# Mutating a minibinder against the 3-isopropylmalate dehydratase small subunit

A tyrosine, with its broad ring and polar tip, sits on a helix of our target, the small subunit of a bacterial 3-isopropylmalate dehydratase. What should a 66-residue minibinder offer the surface around it? Every structure and binding effect here is computed, and none is measured.

Target sequence: MVIRGKAWKFGDFISTDLIAAGRYAHLRDNLPEFVKHVLEDADKDFAAAALKGDQTYIVVGGRNFGQGSSREHAARLIKLAGVPVVLAKSFARIFYRNCFNIGMPALTVDTDQIAHGDEVEIDLKHGVVRNRTRQKELATGRIPPVMLTILEEGGVVDYIKKHGDLIFDEARTR

Starting binder: MSSFDEFDEKLDEKFKEVIREMKKSHDKEEFEKNFKKFLDEMFDHYEEQQKKFEDEDDDDDKKIRR

Modelled complex:
């Protein structure tokens, strides 16, 4: 499975405050409104461009993407904006886990080799990001097979729903 | 076989064990608990491996409490 998009480049240390500003905390139960402001404090143009819906964007960050307080909705907002993958040099632990939980891959890669606007292609199975604009192939951090299986099922939440419901639904139909 | 390959095999064995226990269980909440425990172990290991690719660590930020 290959995911394609145009890179939207951010810097190092993109905190959860930059992704999901605290002034919008009243919208945490209204994500369709909250997403209109995603990453607003990092790049004021991102949310409008992503929500226009005519271009798939890949969020590309530097070191410690998603650092700061634990804001589960930060990862959800990025996914809701139509972003299929986040690339960064590294991720804060809780943000990385939140991405995995919702089925939005967060992949470590040398993002210094990706510029804003580059067309990139992500091959999850082989752990490769192909920068089509610069004609470079970048290896991602290793993804174990069990993690790929769960991501292909839509993340932890969807995996538990699909496989838990099937098991218990079979017990009920007897 | 590298140390990563050995880790992958242990993760795969643990994952199969969790799924096997799920098929025996009549309690969906116990399945979710056991699966989340497996995920915690998986992520703990990946956090350590991820530090190999970072020059900077948030050790001074370990005082940030949840």

Each trial mutates the baseline, the best design so far. Mutations are always in the binder, and every residue mentioned with a number above 66 is the target's. The starting binder has no reliable pose, so we begin without known contacts.

## Trial 1: F38Y/E54A

F38 lies in helix 2 and E54 in a loop. If I introduce F38Y/E54A, does predicted binding go down?

Result: No, it holds steady. Adding a hydroxyl and removing a charge leave the placement uncertain, and the baseline stays.

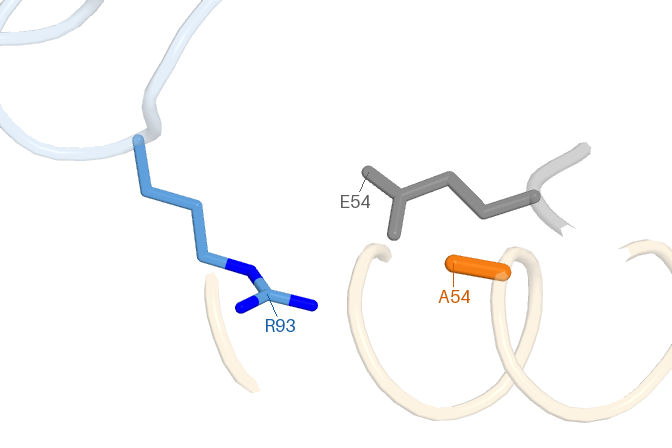
E54A near target R93, with the old binder overlaid on the new pose; old side chains are gray, new ones orange and target residues blue. Here and below, any dashes link polar atoms that lie close in one sampled model; some don't hold up in repeat predictions, and the text doesn't count them.

## Trial 2: Q49I/D58E

Q49I makes a helix 2 position hydrophobic, while D58E lengthens an acid in helix 3. Does the pair help or hurt predicted binding?

Result: Neither. No dependable pose emerges, and we keep neither mutation.

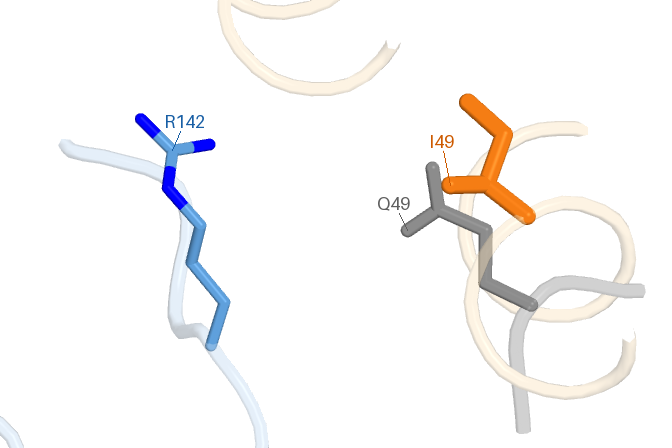
Q49I near target R142.

## Trial 3: E32L/F35M

In helix 2, an acid becomes leucine and a ring becomes methionine. Does E32L/F35M retain less predicted affinity than the baseline?

Result: No, it retains about the same. The binder still has no settled position, and the baseline stands.

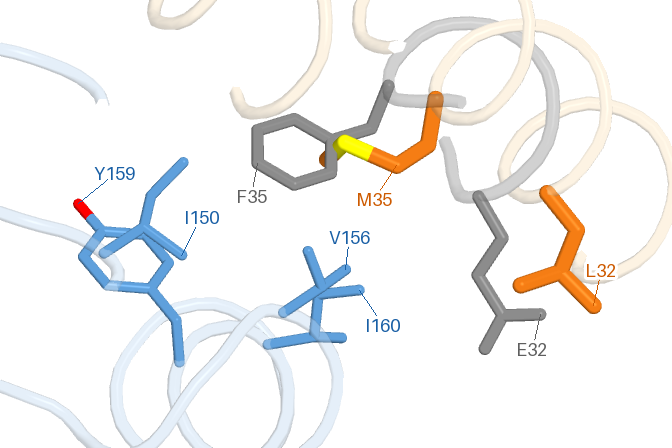
E32L/F35M with target I150, V156, Y159 and I160.

## Trial 4: D8Y/D40Q

Say we engineer in D8Y/D40Q, removing an acid from each of the first two helices. Gain, loss, or no real change in predicted binding?

Result: Loss, so we discard the pair. With no trustworthy pose before or after, contacts cannot explain it.

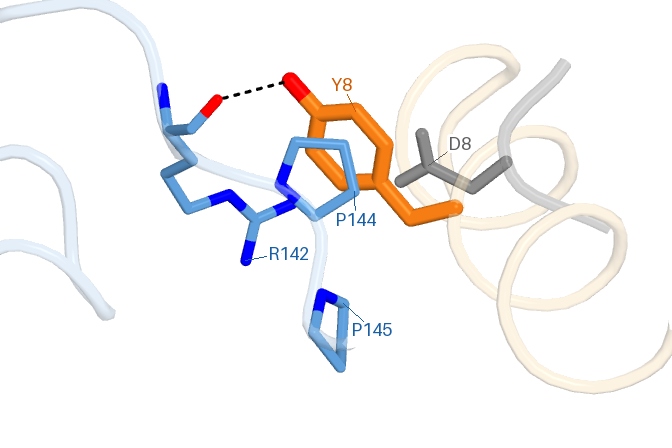
D8Y with target R142, P144 and P145.

## Trial 5: D8G/D55E

D8G removes a side chain from helix 1, and D55E lengthens a loop acid. Is predicted binding preserved?

Result: Yes, essentially preserved. The pose remains unresolved, and we stay with the starting design.

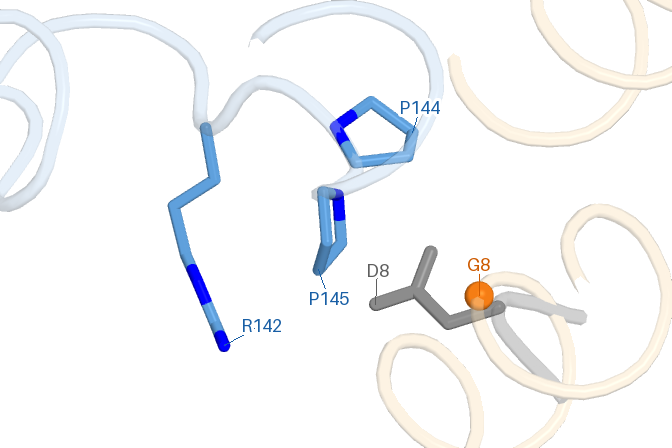
D8G with target R142, P144 and P145.

## Trial 6: E29K/Y46M

In helix 2, we reverse a charge and exchange tyrosine for methionine. Does E29K/Y46M show enhanced predicted affinity over the baseline?

Result: Yes, greatly enhanced, and this becomes the baseline. A credible pose appears, with M46 nestled against target Y96, F100, P144 and M147, while K29 makes no lasting contact. Flexible methionine may fit this hydrophobic patch better than a rigid ring with a hydroxyl, though the trial cannot separate the two mutations.

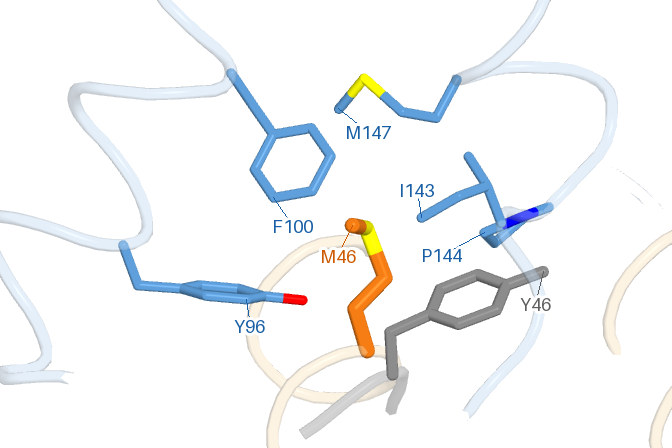
Y46M with target Y96, F100, P144 and M147, the old binder overlaid on the new pose.

## Trial 7: E32Y/F38L

In helix 2, E32 grazes target I160 and F38 rests on V146. If I introduce E32Y/F38L, does predicted binding go down?

Result: No, it goes up, and we carry both forward. The pose shifts: Y32 meets target F168, and L38 has no stable contact. Binder I19 picks up H163, while F15 loses Y159. Replacing an acid beside hydrophobic surface plausibly helps, but either mutation could drive the rearrangement.

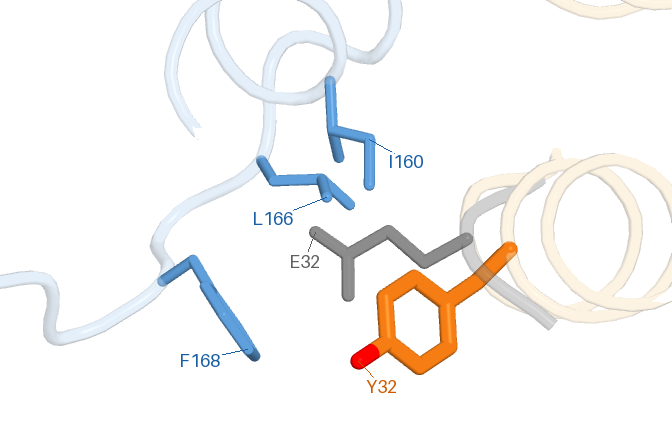
E32Y with target I160, L166 and F168.

## Trial 8: F35M

F35, in helix 2, lies against target Y159 and I160. Does F35M help or hurt predicted binding?

Result: It helps, and joins the baseline. M35 keeps the same partners, but the pose shifts again. Binder F15 regains Y159, L39 reaches I160 and F43 reaches V156, while M42 loses V146. The slimmer side chain probably lets its neighbours settle against the target. Trial 3 shows no such gain, perhaps because that design has no defined interface to refine.

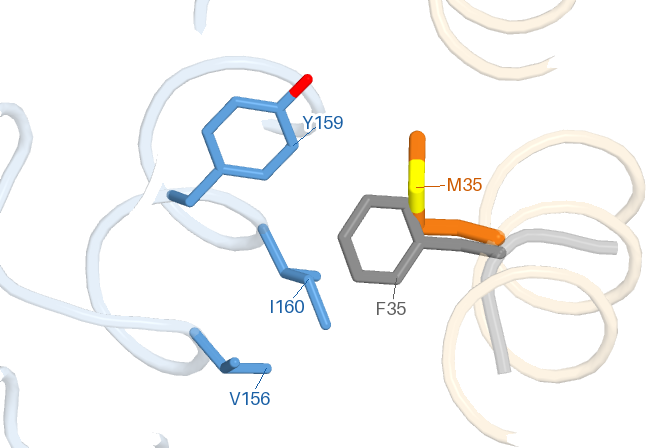
F35M with target V156, Y159 and I160.

## Trial 9: I64P

I64, in helix 3, has no consistent target partner. Does I64P retain less predicted affinity than the baseline?

Result: No, it retains about the same, and the baseline stays. P64 also lacks a partner. Proline disrupts helices, but this one sits near the chain's end, where fraying probably matters little.

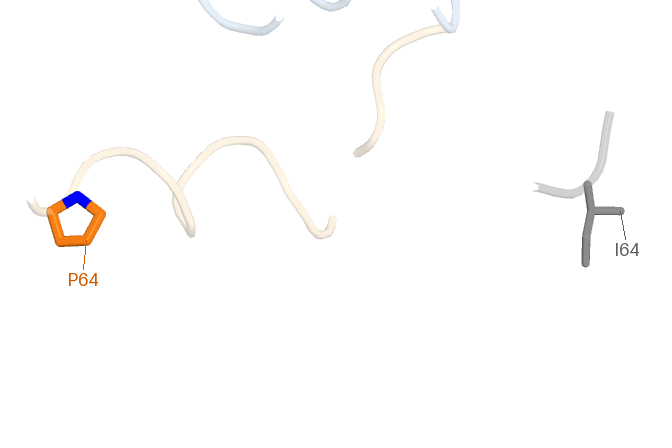
I64P, with the old binder overlaid on the new pose and no target residue near enough to draw.

## Trial 10: Y32L

Y32 now leans on target I160 and G164. Say we engineer in Y32L. Gain, loss, or no real change in predicted binding?

Result: No real change, and Y32 stays. L32 only brushes I160, which suggests that the ring's extra packing is dispensable.

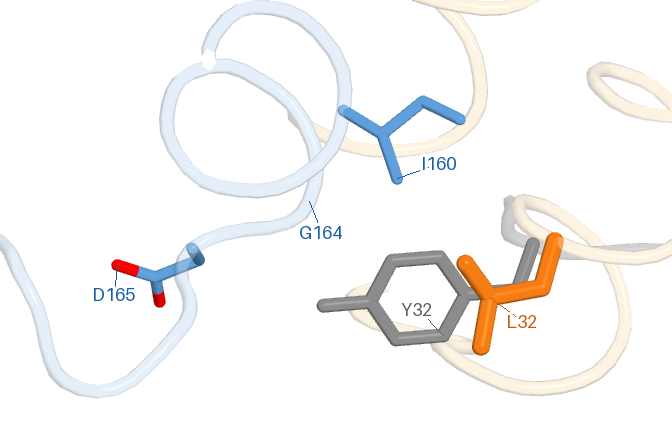
Y32L with target I160, G164 and D165.

## Trial 11: D8N/F53H

D8 forms a salt bridge with target R142 and touches P144 and P145. F53, late in helix 2, covers T108 and T140. Is predicted binding preserved in D8N/F53H?

Result: Yes, essentially preserved, and the baseline stands. N8 keeps the prolines without the bridge, H53 skims T108, and binder M42 gains P144. Neither the bridge nor the phenyl ring seems essential, although the new contact could mask a cost.

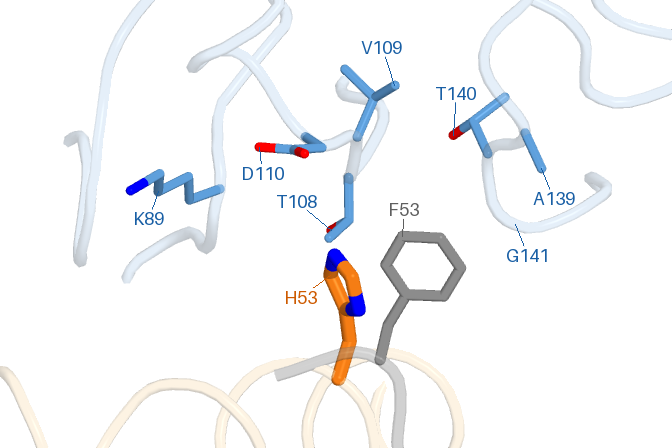
F53H with target T108, A139, T140 and G141.

## Trial 12: E54A

The loop residue E54 rests against target S90. Does E54A show enhanced predicted affinity over the baseline?

Result: No, comparable, so E54 remains. A54 makes only glancing contact with K89, S90 and T108. As in trial 1, the acid appears to contribute little.

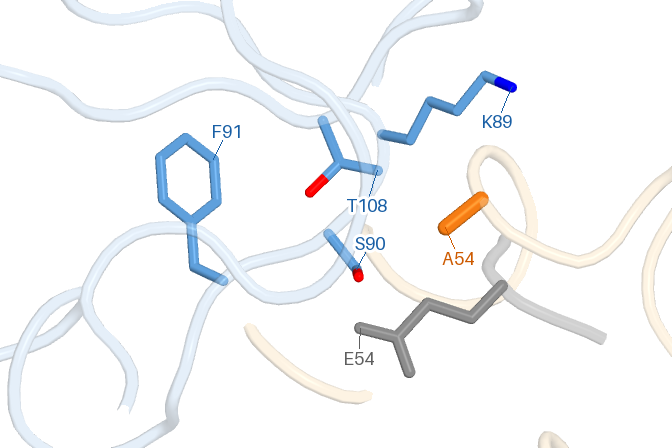
E54A with target K89, S90 and T108.

## Trial 13: F15V/F43D

F15, in helix 1, contacts target V146 and Y159. F43, in helix 2, sits among R97, F100, M147 and V156. If I introduce F15V/F43D, does predicted binding go down?

Result: Yes, it drops sharply, and we reject the pair. The pose is no longer reliable. Aspartate would put a charge in a largely hydrophobic pocket, a cost that nearby R97 may not repay, and valine may be too short to reach Y159. Either could be responsible.

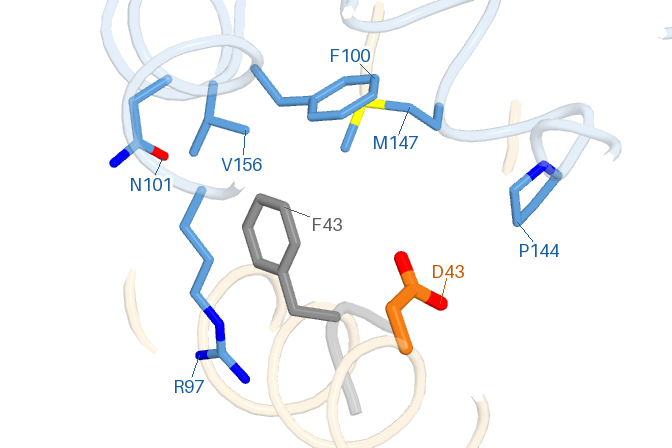
F43D with target R97, F100, M147 and V156, the variant overlaid on the earlier pose.

## Trial 14: M42L/R66N

M42, in helix 2, touches target M147 and I150, while the terminal R66 has no regular partner. Does M42L/R66N help or hurt predicted binding?

Result: It helps, and both enter the baseline. L42 lies against P144, V146 and M147, binder L11 loses V146, and N66 remains unengaged. Branched leucine may fit this nonpolar ridge more snugly, but an effect of the terminal charge cannot be excluded.

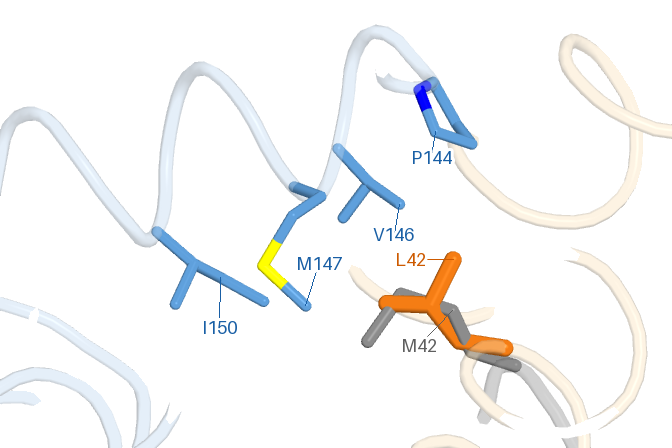
M42L with target P144, V146, M147 and I150.

## Trial 15: D8N/F43M

D8 now touches only target P144 and P145, and F43 still contacts R97, F100, M147 and V156. Does D8N/F43M retain less predicted affinity than the baseline?

Result: No, it retains about the same, and the baseline stays. N8 keeps both prolines, and M43 moves toward Y96, R97 and F100. Binder F4 gains P144 and E47 gains R93, while M46 loses Y96. Read beside trial 13, this suggests that position 43 needs hydrophobic bulk more than a ring.

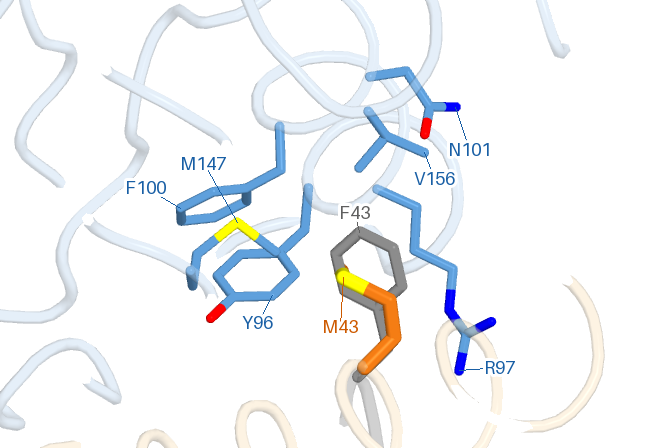
F43M with target Y96, R97, F100, M147 and V156.

## Trial 16: Y32L

Y32 still lies on target I160 and G164. Say we engineer Y32L into the current baseline. Gain, loss, or no real change in predicted binding?

Result: No real change, so we keep tyrosine. L32 again just grazes I160, consistent with a tolerant position at the interface's edge.

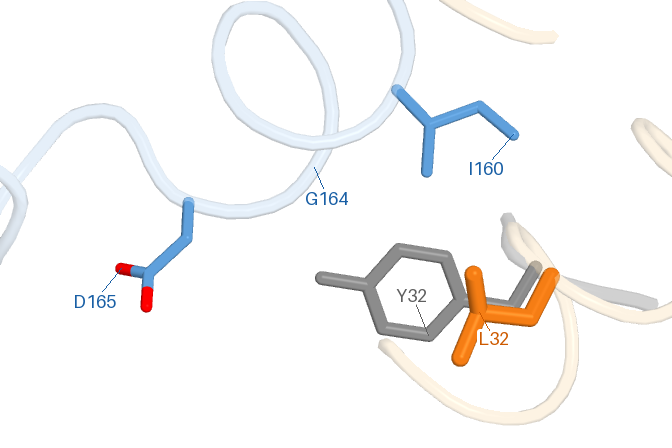
Y32L with target I160, G164 and D165.

## Trial 17: D12Q/K16D

In helix 1, D12 lightly touches target V146, and K16 has no persistent contact. Is predicted binding preserved in D12Q/K16D?

Result: Yes, essentially preserved, and the baseline stands. The longer Q12 settles onto V146, while D16 finds no partner. An added contact need not bring a predicted gain.

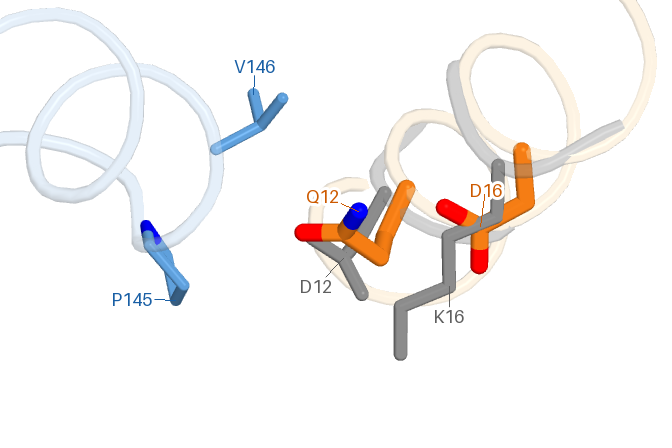
D12Q/K16D with target P145 and V146.

## Trial 18: F31V/Q50S

In helix 2, F31 covers target H163 and G164. Q50 lies against Y96 and T108, hydrogen bonding to the threonine's side chain and backbone. Does F31V/Q50S show enhanced predicted affinity over the baseline?

Result: No, greatly diminished, and we discard it. V31 loses steady contact. S50 still hydrogen bonds to T108 but gives up the backbone bond and the packing. Binder F15 also loses Y159, and K28 loses its salt bridge with D165. Shortening both side chains probably loosens both ends of the helix, though their shares are unknown.

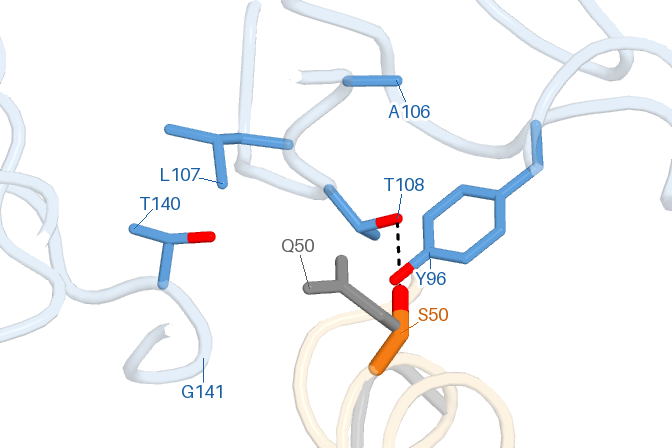
Q50S with target Y96, L107 and T108.

## What does this target want from a binder?

The best design comes from trial 14 and carries E29K/E32Y/F35M/F38L/M42L/Y46M/R66N. Its modelled interface is confident, and its predicted binding is far better than the start's.

Final binder: MSSFDEFDEKLDEKFKEVIREMKKSHDKKEFYKNMKKLLDELFDHMEEQQKKFEDEDDDDDKKIRN

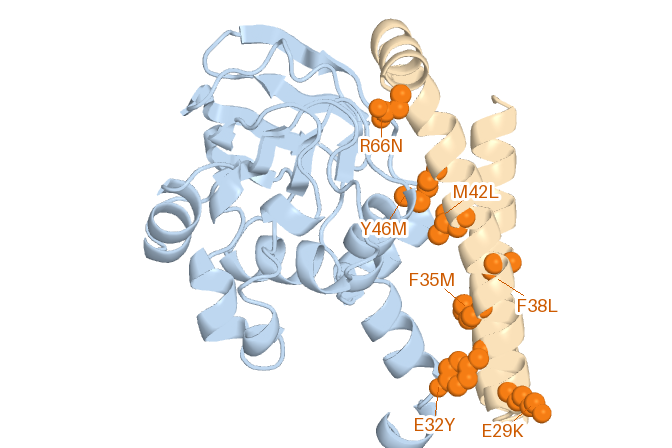
The final complex, with the target pale blue, the binder pale orange and the side chains that differ from the start as orange spheres.

The predictions favor a hydrophobic stripe along binder helix 2. M46 meets target Y96, F100, P144 and M147, with leucine at 42 and phenylalanine or methionine at 43 alongside. Farther along, M35 and L39 lie on I160, while helix 1 supplies F15 against V146 and Y159. Only F35M shows a predicted gain on its own.

At the stripe's ends, the predictions favor keeping a large ring at 31, over target H163 and G164, and a long hydrogen-bonding side chain at 50, reaching T108. Charges line the rim: binder D40, D44 and E47 pair with target R97, E47 also with R93, and K28 with D165, although no trial isolates these bridges.

Binder positions 12, 16, 53, 54 and 64 tolerate the mutations tried, 8 accepts asparagine, and 32 accepts tyrosine or leucine. The predictions argue against shrinking 15 while charging 43, and against shortening 31 and 50 together.